# Side-chain replacements in a nanobody against an HNH domain-containing protein

The target is an HNH domain-containing protein from Cyanophyceae.

Target sequence: MATACFGECPLCGRSLKLTFHHLIPKKLHRRTRFKKAYSKAELNQGVWICRLCHDGIHDHYDEMALAKHFPTLESIKTDPKIQRHAEWVAKQKVRC

Starting nanobody, numbered sequentially rather than by an antibody scheme: QVQLVESGGGLVQVGGSLRLSCVVSGSIFGPTILGWYRQAPGKRREMVADIVGRIFTNYAGSVKGRFTISRDNAKKTSYLQMNNVKPEDTGVYYCRLDTTGSYWGQGTQVTVSS

Modelled complex:
């Protein structure tokens, strides 16, 4: 039926449609120091998370902060602000 | 499958210098954070420094200006250069790698003597 990615969100634990979050935000990929520091394959890496968790990440942190402090799933998962947001998300009804 | 091996610890006099190394083995995909943490007797493990790619470094206030973290991607190695060491720098130093999960080395003892 749907061709979108579905699965368990690694932040909130809900099973639903997932969205792709670039670990190094895409806005930064063209900047010289990022092109020098990372391969194209590394820049294209990301994680699949639900829309509400994805929006929460960007509501809490801008792109440079994400690249500097949260370039890995582990760093995202262990951040207290993201954890509090994900706990709230975990209680929301799944929307199709 | 990912292993971290620290080296370079030992005895160093107050005001002296020491360089710690951490060699990462195994397959790693995507961006990473390489870091150094330490634990003194009776205290919690604390972050000392970390490095993201070759771009961003972060230091604990107590070591800023004295310690320098770096990485050599060809050798898959992180370095912590410790200069002007103080007695409070004594402890076990751990290398950490963050990816989709976290990996830790076994630790290397640093002892600062007068």
């Amino acid at each position: 039926m749907a061709t979108a990615c579905f699965g368990e969100c690694p932040l909130c634990g809900r099973s639903l449609k997932l969205t792709f979050h670039h670990l190094i935000p895409k806005k930064l990929h063209r900047r010289t120091r990022f092109k020098k520091a990372y391969s194209k394959a590394e820049l294209n890496q990301g994680v699949w998370i639900c829309r509400l968790c994805h929006d929460g990440i960007h509501d809490h942190y801008d792109e440079m902060a994400l690249a500097k402090h949260f370039p890995t799933l582990e760093s995202i998962k262990t951040d207290p602000k993201i954890q509090r947001h994900a706990e709230w998300v975990a209680k929301q009804k799944v929307r199709c | 499958q990912v292993q971290l091996v620290e080296s370079g610890g030992g005895l160093v006099q107050v005001g002296g210098s020491l360089r710690l190394s951490c060699v990462v083995s195994g397959s790693i995909f995507g961006p990473t954070i390489l870091g150094w943490y330490r634990q003194a007797p009776g205290k919690r493990r604390e972050m000392v420094a970390d490095i993201v790619g070759r771009i961003f470094t972060n230091y604990a206030g107590s070591v800023k200006g004295r310690f320098t973290i770096s990485r050599d991607n060809a050798k898959k190695t992180s370095y912590l250069q410790m200069n002007n060491v103080k007695p409070e720098d004594t402890g076990v130093y751990y290398c950490r790698l963050d990816t989709t999960g976290s990996y830790w080395g076994q630790g290397t003892q640093v002892t600062v003597s007068s």

All structures and changes in binding described here are predictions, not measurements.

## 1. Arg54 and Gly101

The first mutant changes the nanobody's arginine 54 to tryptophan and glycine 101 to phenylalanine, and it ranks lower than the start. Neither ring finds a steady partner, and the hydrogen bond from Arg54 to the backbone of target Lys36 disappears. Binder Phe29 gains contacts, but the CDR3 loop loses a salt bridge and a backbone hydrogen bond to target Glu74. The start remains the working design.

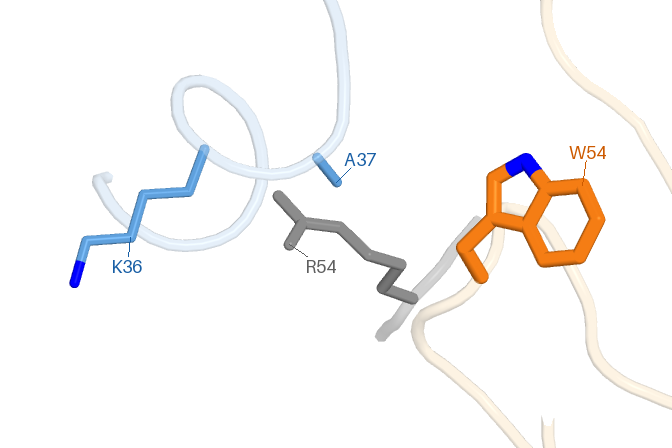
Arginine 54 to tryptophan near target Lys36 and Ala37, with the old side chain gray, the new one orange and target residues blue. Throughout, dashed lines are the polar contacts of just the one model drawn; the text counts only contacts that most of the models share.

## 2. Arg54 and Phe56

With arginine 54 to serine and phenylalanine 56 to leucine, predicted affinity falls sharply. The mutant has no reliably modelled position on the target. In the working design, Phe56 lies against target Phe34, Met64, Ala67 and Lys68. Leucine may underfill this largely nonpolar patch, although the loss of Arg54 could also contribute.

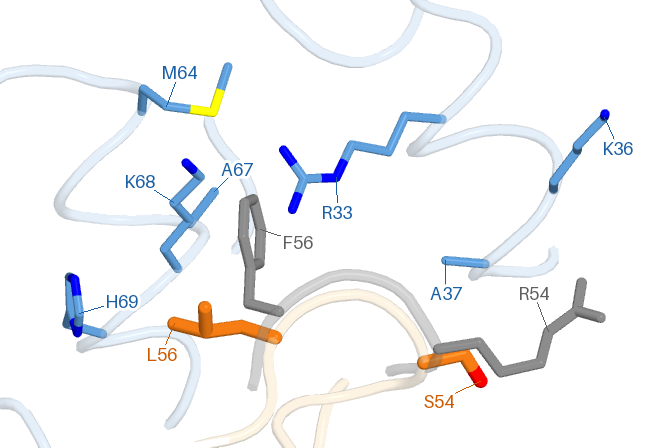
Phenylalanine 56 to leucine and arginine 54 to serine, near target Lys36, Met64, Ala67 and Lys68.

## 3. Gly30 and Ile55

Changing glycine 30 to arginine and isoleucine 55 to valine sends computed binding far down. The resulting complex is uncertain. Gly30 only grazes target Glu42 and Gln45, whereas Ile55 rests on target Arg33, Phe34, Ala37 and Tyr38. Either added bulk at the first site or reduced coverage at the second could be responsible.

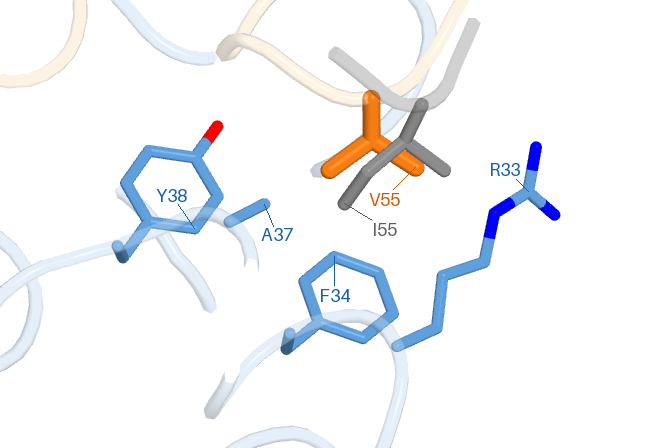
Isoleucine 55 to valine, with target Arg33, Phe34, Ala37 and Tyr38.

## 4. Gly30 and Thr100

The mutant combining glycine 30 to lysine with threonine 100 to arginine is far inferior by the score. The original residues lie near target Glu42 and Glu74 respectively, yet no dependable complex emerges with the new positive charges. Proximity to an acidic group is apparently not enough.

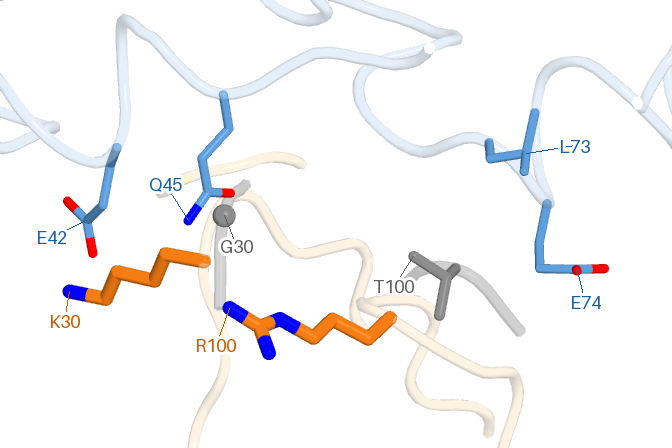
Glycine 30 to lysine and threonine 100 to arginine, with target Glu42, Gln45, Leu73 and Glu74.

## 5. Ile33 and Thr100

Isoleucine 33 to arginine, together with threonine 100 to valine, ranks far lower. Binder Ile33 normally meets the nonpolar ring of target Pro71, probably a poor partner for a charged group. The mutant cannot be placed with confidence, however, and the two effects are not separable here.

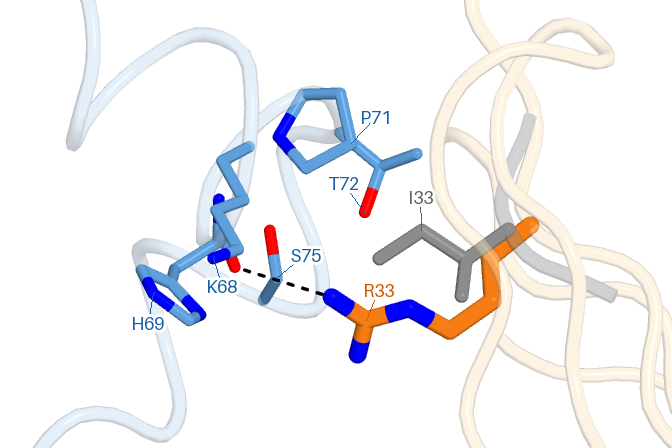
Isoleucine 33 to arginine, near target His69, Pro71 and Thr72.

## 6. Ile55

Isoleucine 55 to methionine leaves predicted affinity essentially unchanged. Methionine covers the same target residues, Arg33, Phe34, Ala37 and Tyr38, which suggests that this surface accepts more than one hydrophobic shape. The working design keeps isoleucine.

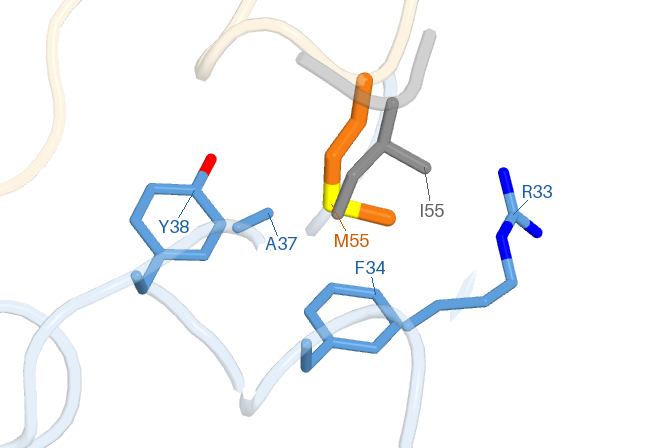
Isoleucine 55 to methionine, with target Arg33, Phe34, Ala37 and Tyr38.

## 7. Arg96 and Thr100

On changing arginine 96 to valine and threonine 100 to tyrosine, computed binding goes down. Where threonine made little contact, Tyr100 reaches target Leu23 and Val47 and hydrogen bonds to Gln45 and the Gly46 backbone. Meanwhile, target Glu74 loses its salt bridge with binder Arg96, its backbone bond with Thr99 and its contact with Ser102. These losses plausibly outweigh what the ring adds.

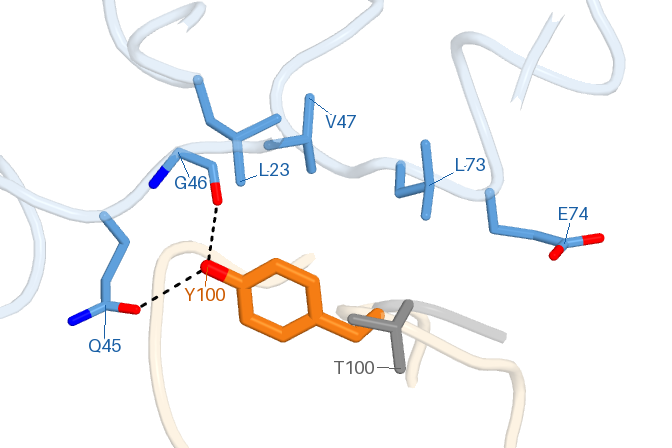
Threonine 100 to tyrosine, near target Leu23, Gln45, Gly46 and Val47.

## 8. Gly30 and Ser102

Glycine 30 to arginine, now paired with serine 102 to threonine, ranks far lower. No trustworthy structure shows what becomes of the contact between binder residue 102 and target Glu74. Mutants 3, 4 and 8 share a long basic residue at position 30, which casts suspicion on it, though each carries a second replacement.

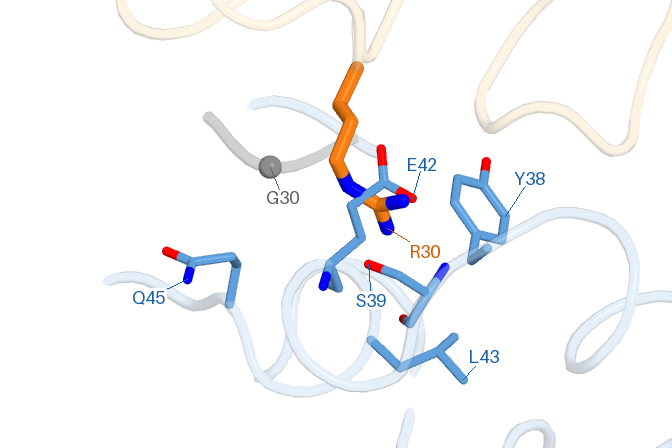
Glycine 30 to arginine, overlaid on the working design's pose near target Tyr38, Glu42 and Gln45.

## 9. Gly53

With glycine 53 to lysine, predicted affinity rises. Glycine scarcely reaches target Tyr38, whereas lysine lies along Ala37 and Tyr38 and forms a salt bridge with Glu42. The gain probably draws on both parts of the side chain, the methylene groups covering nonpolar surface and the amine meeting a carboxylate. Elsewhere, binder Phe29 picks up target Gln45, and binder Ile55 parts from target Arg33. Lys53 enters the working design.

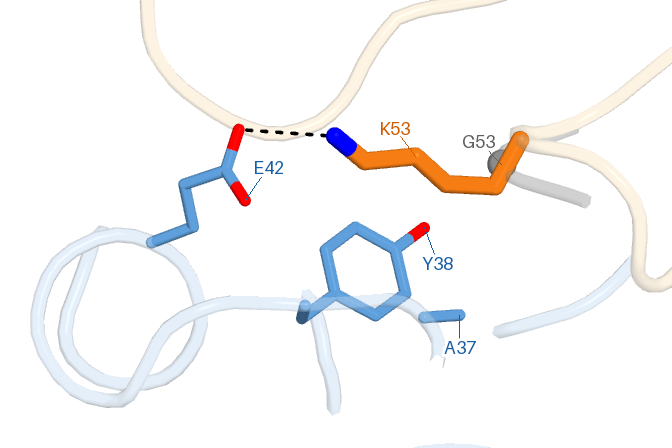
Glycine 53 to lysine, with target Ala37, Tyr38 and Glu42.

## 10. Pro31 and Asp98

Proline 31 to asparagine plus aspartate 98 to tyrosine is far inferior by the score to the new working design. The mutant's placement is unresolved. Pro31 nestles among target Leu23, Ile24, Tyr38, Gln45 and Pro71, a mostly hydrophobic setting that may reject an amide. Tyrosine might also crowd the spot where Asp98 meets target Glu74.

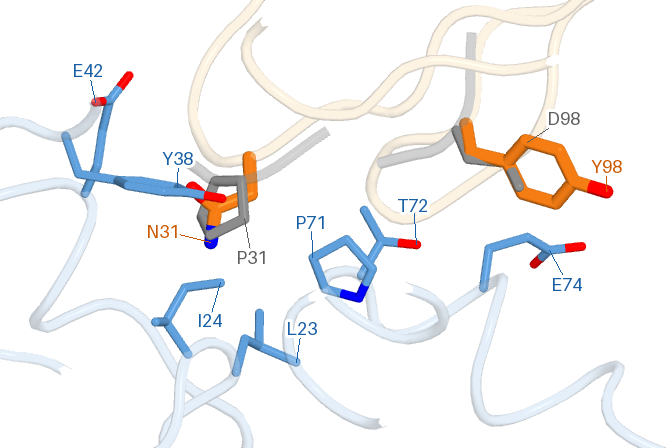
Proline 31 to asparagine and aspartate 98 to tyrosine, near target Leu23, Ile24, Tyr38, Pro71 and Glu74.

## 11. Pro31 and Val52

Changing proline 31 to valine and valine 52 to arginine makes predicted affinity fall steeply. Both original residues touch target Pro71, and no convincing complex is found without them. Valine keeps position 31 nonpolar but lacks proline's backbone constraint, while arginine brings bulk and charge. Either could disturb the fit.

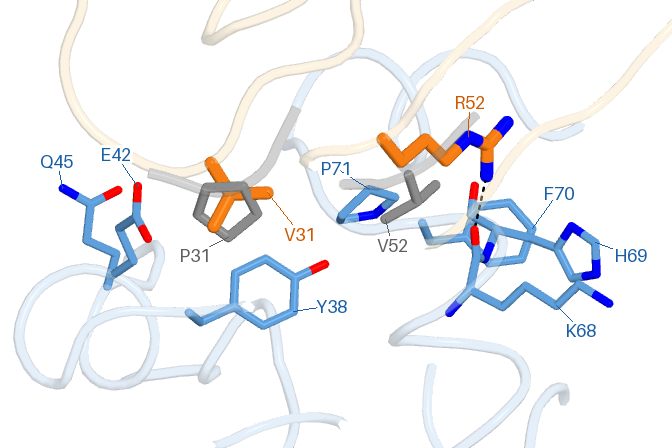
Proline 31 to valine and valine 52 to arginine, near target Tyr38, Gln45, Lys68 and Pro71.

## 12. Val52

Valine 52 to proline ranks lower. Firm contact with target Pro71 gives way to glancing contacts with Tyr38, Ala67, Lys68 and Pro71. Gains elsewhere, including a hydrogen bond from binder Lys53 to the backbone of target Ala37, do not compensate. Valine's branched shape seems the closer match.

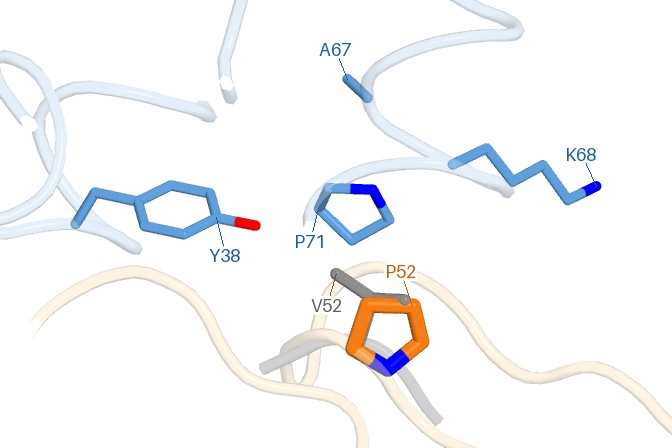
Valine 52 to proline, with target Tyr38, Ala67, Lys68 and Pro71.

## 13. Ser102

When serine 102 to threonine is made alone, computed binding goes down. Threonine only brushes target Glu74, which also loses its salt bridge to binder Arg96 and its backbone bond to Thr99. The extra methyl group may unsettle CDR3, at a cost that new contacts from binder Gly30, Ile33 and Ile55 do not repay.

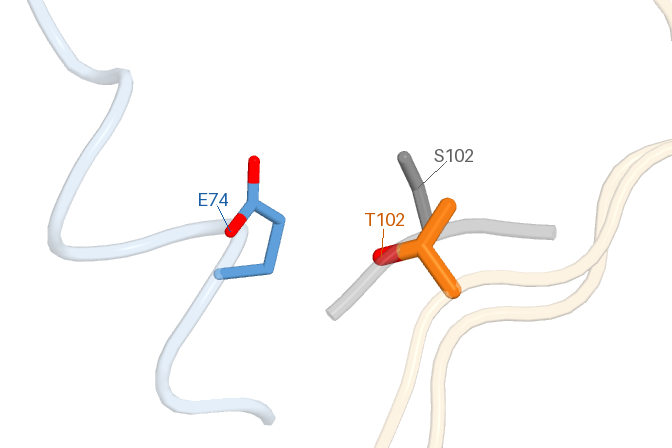
Serine 102 to threonine, beside target Glu74.

## 14. Phe56

Phenylalanine 56 to tryptophan brings a large fall in predicted affinity. The modelled complex is too uncertain to interpret, but the larger indole may not fit where the phenyl ring sits among target Phe34, Met64, Ala67 and Lys68. Aromatic character alone appears insufficient.

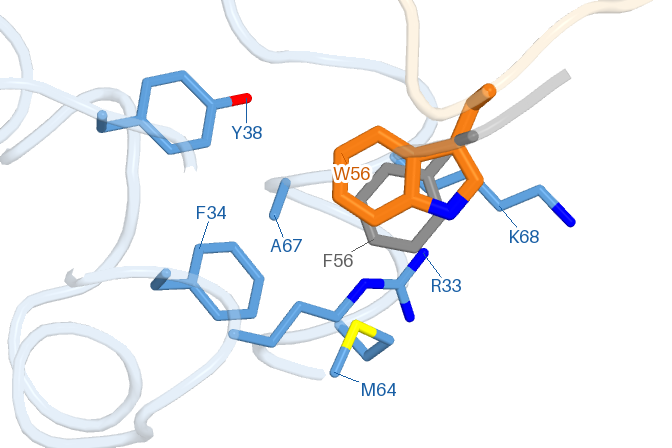
Phenylalanine 56 to tryptophan, near target Phe34, Met64, Ala67 and Lys68.

## 15. Ile33

By itself, isoleucine 33 to arginine is far inferior by the score. The arginine hydrogen bonds to the backbone of target His69 but gives up the contact with Pro71. That bond probably cannot pay for lost hydrophobic packing and a partly desolvated charge. This replacement could also account for mutant 5.

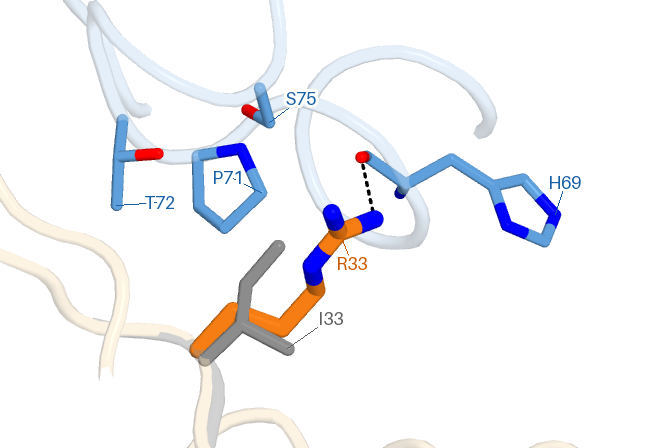
Isoleucine 33 to arginine, with target His69, Pro71, Thr72 and Ser75.

## 16. Asp98

After the replacement of aspartate 98 to proline, computed binding goes down sharply. Asp98 lies against target Glu74, so removing its charge might seem helpful, but the mutant adopts no well-defined binding position. Proline restricts the backbone and removes an amide hydrogen, which may distort CDR3.

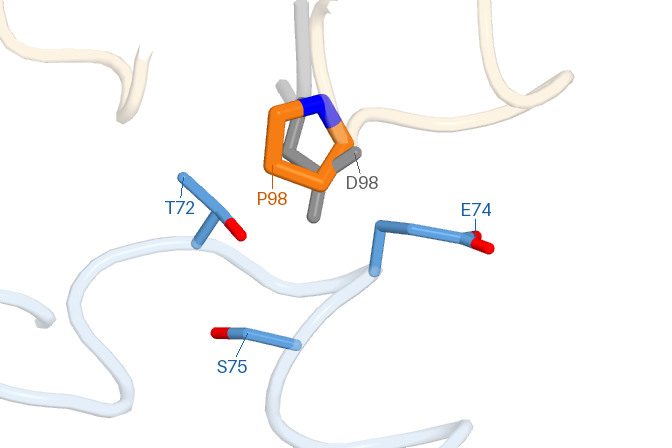
Aspartate 98 to proline, overlaid on the working design's pose near target Thr72, Glu74 and Ser75.

## 17. Phe29 and Pro31

A mutant with phenylalanine 29 to serine and proline 31 to serine ranks far lower. Its geometry is in doubt. Small polar serines would be expected to replace neither the Phe29 surface against target Ala41 and Gln45 nor the Pro31 ring against target Leu23, Ile24 and their neighbours.

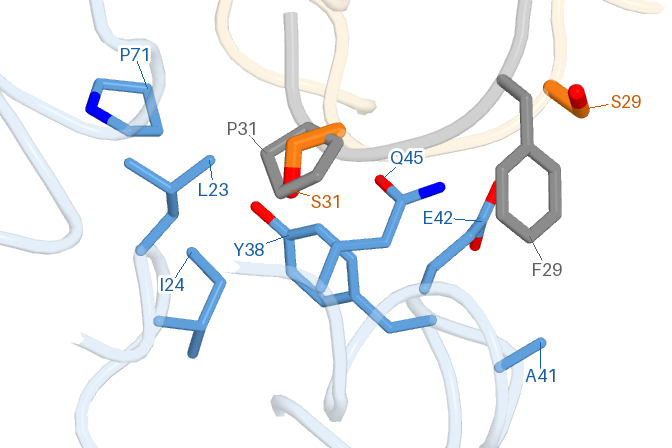
Proline 31 to serine and phenylalanine 29 to serine, near target Leu23, Ile24, Ala41 and Gln45.

## 18. Ile55 and Thr100

Isoleucine 55 to leucine, together with threonine 100 to tyrosine, is superior by the score. Leu55 keeps target Phe34 and Ala37, adds contact with Arg33 and Tyr38, and hydrogen bonds through its own backbone to Arg33. Unlike threonine, Tyr100 extends to target Leu23 and Val47 and hydrogen bonds to Gln45, a mixed surface suited to a ring with a polar tip.

Binder Thr99 loses its backbone bond to target Glu74, as in mutant 7, but here the salt bridge from binder Arg96 survives, which may help explain the different outcome. Neither replacement can be credited alone, and both join the working design.

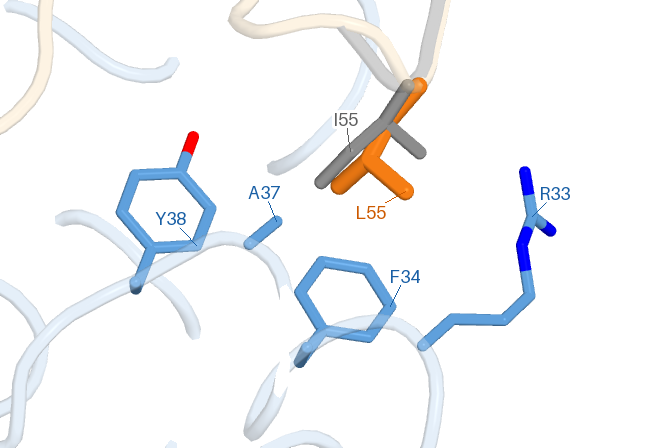
Isoleucine 55 to leucine, with target Arg33, Phe34, Ala37 and Tyr38.

## 19. Leu55 and Phe56

With leucine 55 to glutamate and phenylalanine 56 to tryptophan, predicted affinity falls a long way. Glu55 forms a salt bridge with target Arg33 but surrenders leucine's packing. Trp56 touches target Arg33, Phe34 and Lys68 while leaving Met64 and Ala67. Lost nonpolar contact is a likely cause, but tryptophan was very costly alone, so glutamate's share is unknown. Neither is kept.

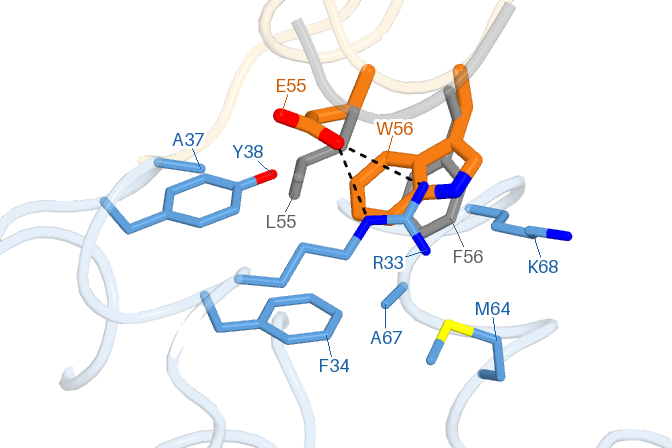
Phenylalanine 56 to tryptophan and leucine 55 to glutamate, near target Arg33, Phe34, Met64 and Lys68.

## The resulting design and the target's preferences

Mutant 18 is the best overall, carrying glycine 53 to lysine, isoleucine 55 to leucine and threonine 100 to tyrosine. It ranks far higher than the start, and its interface is predicted with moderate confidence.

Final sequence: QVQLVESGGGLVQVGGSLRLSCVVSGSIFGPTILGWYRQAPGKRREMVADIVKRLFTNYAGSVKGRFTISRDNAKKTSYLQMNNVKPEDTGVYYCRLDTYGSYWGQGTQVTVSS

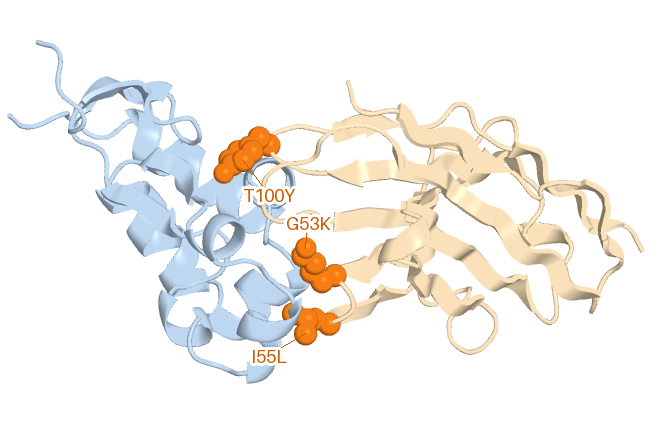
The final complex, with the target pale blue, the binder pale orange and side chains that differ from the start as orange spheres.

The predictions favor a closely fitted nonpolar centre. Binder Pro31 sits against target Leu23, Ile24 and Tyr38, and joins binder Ile33 and Val52 around target Pro71. Binder position 55 suits a sizeable aliphatic side chain over target Phe34 and Ala37, and position 56 suits phenylalanine.

Around this centre, they favor binder Lys53 paired with target Glu42, binder Arg96 paired with target Glu74 and, at least alongside Leu55, binder Tyr100 reaching target Leu23, Gln45 and Val47.

They disfavor arginine at binder position 33, tryptophan at 56, proline at 52 or 98, and threonine at 102. Paired replacements also caution, less directly, against long basic residues at 30 and against removing Pro31 or Arg96. New polar contacts fare best in the predictions when they add to nonpolar packing rather than replace it.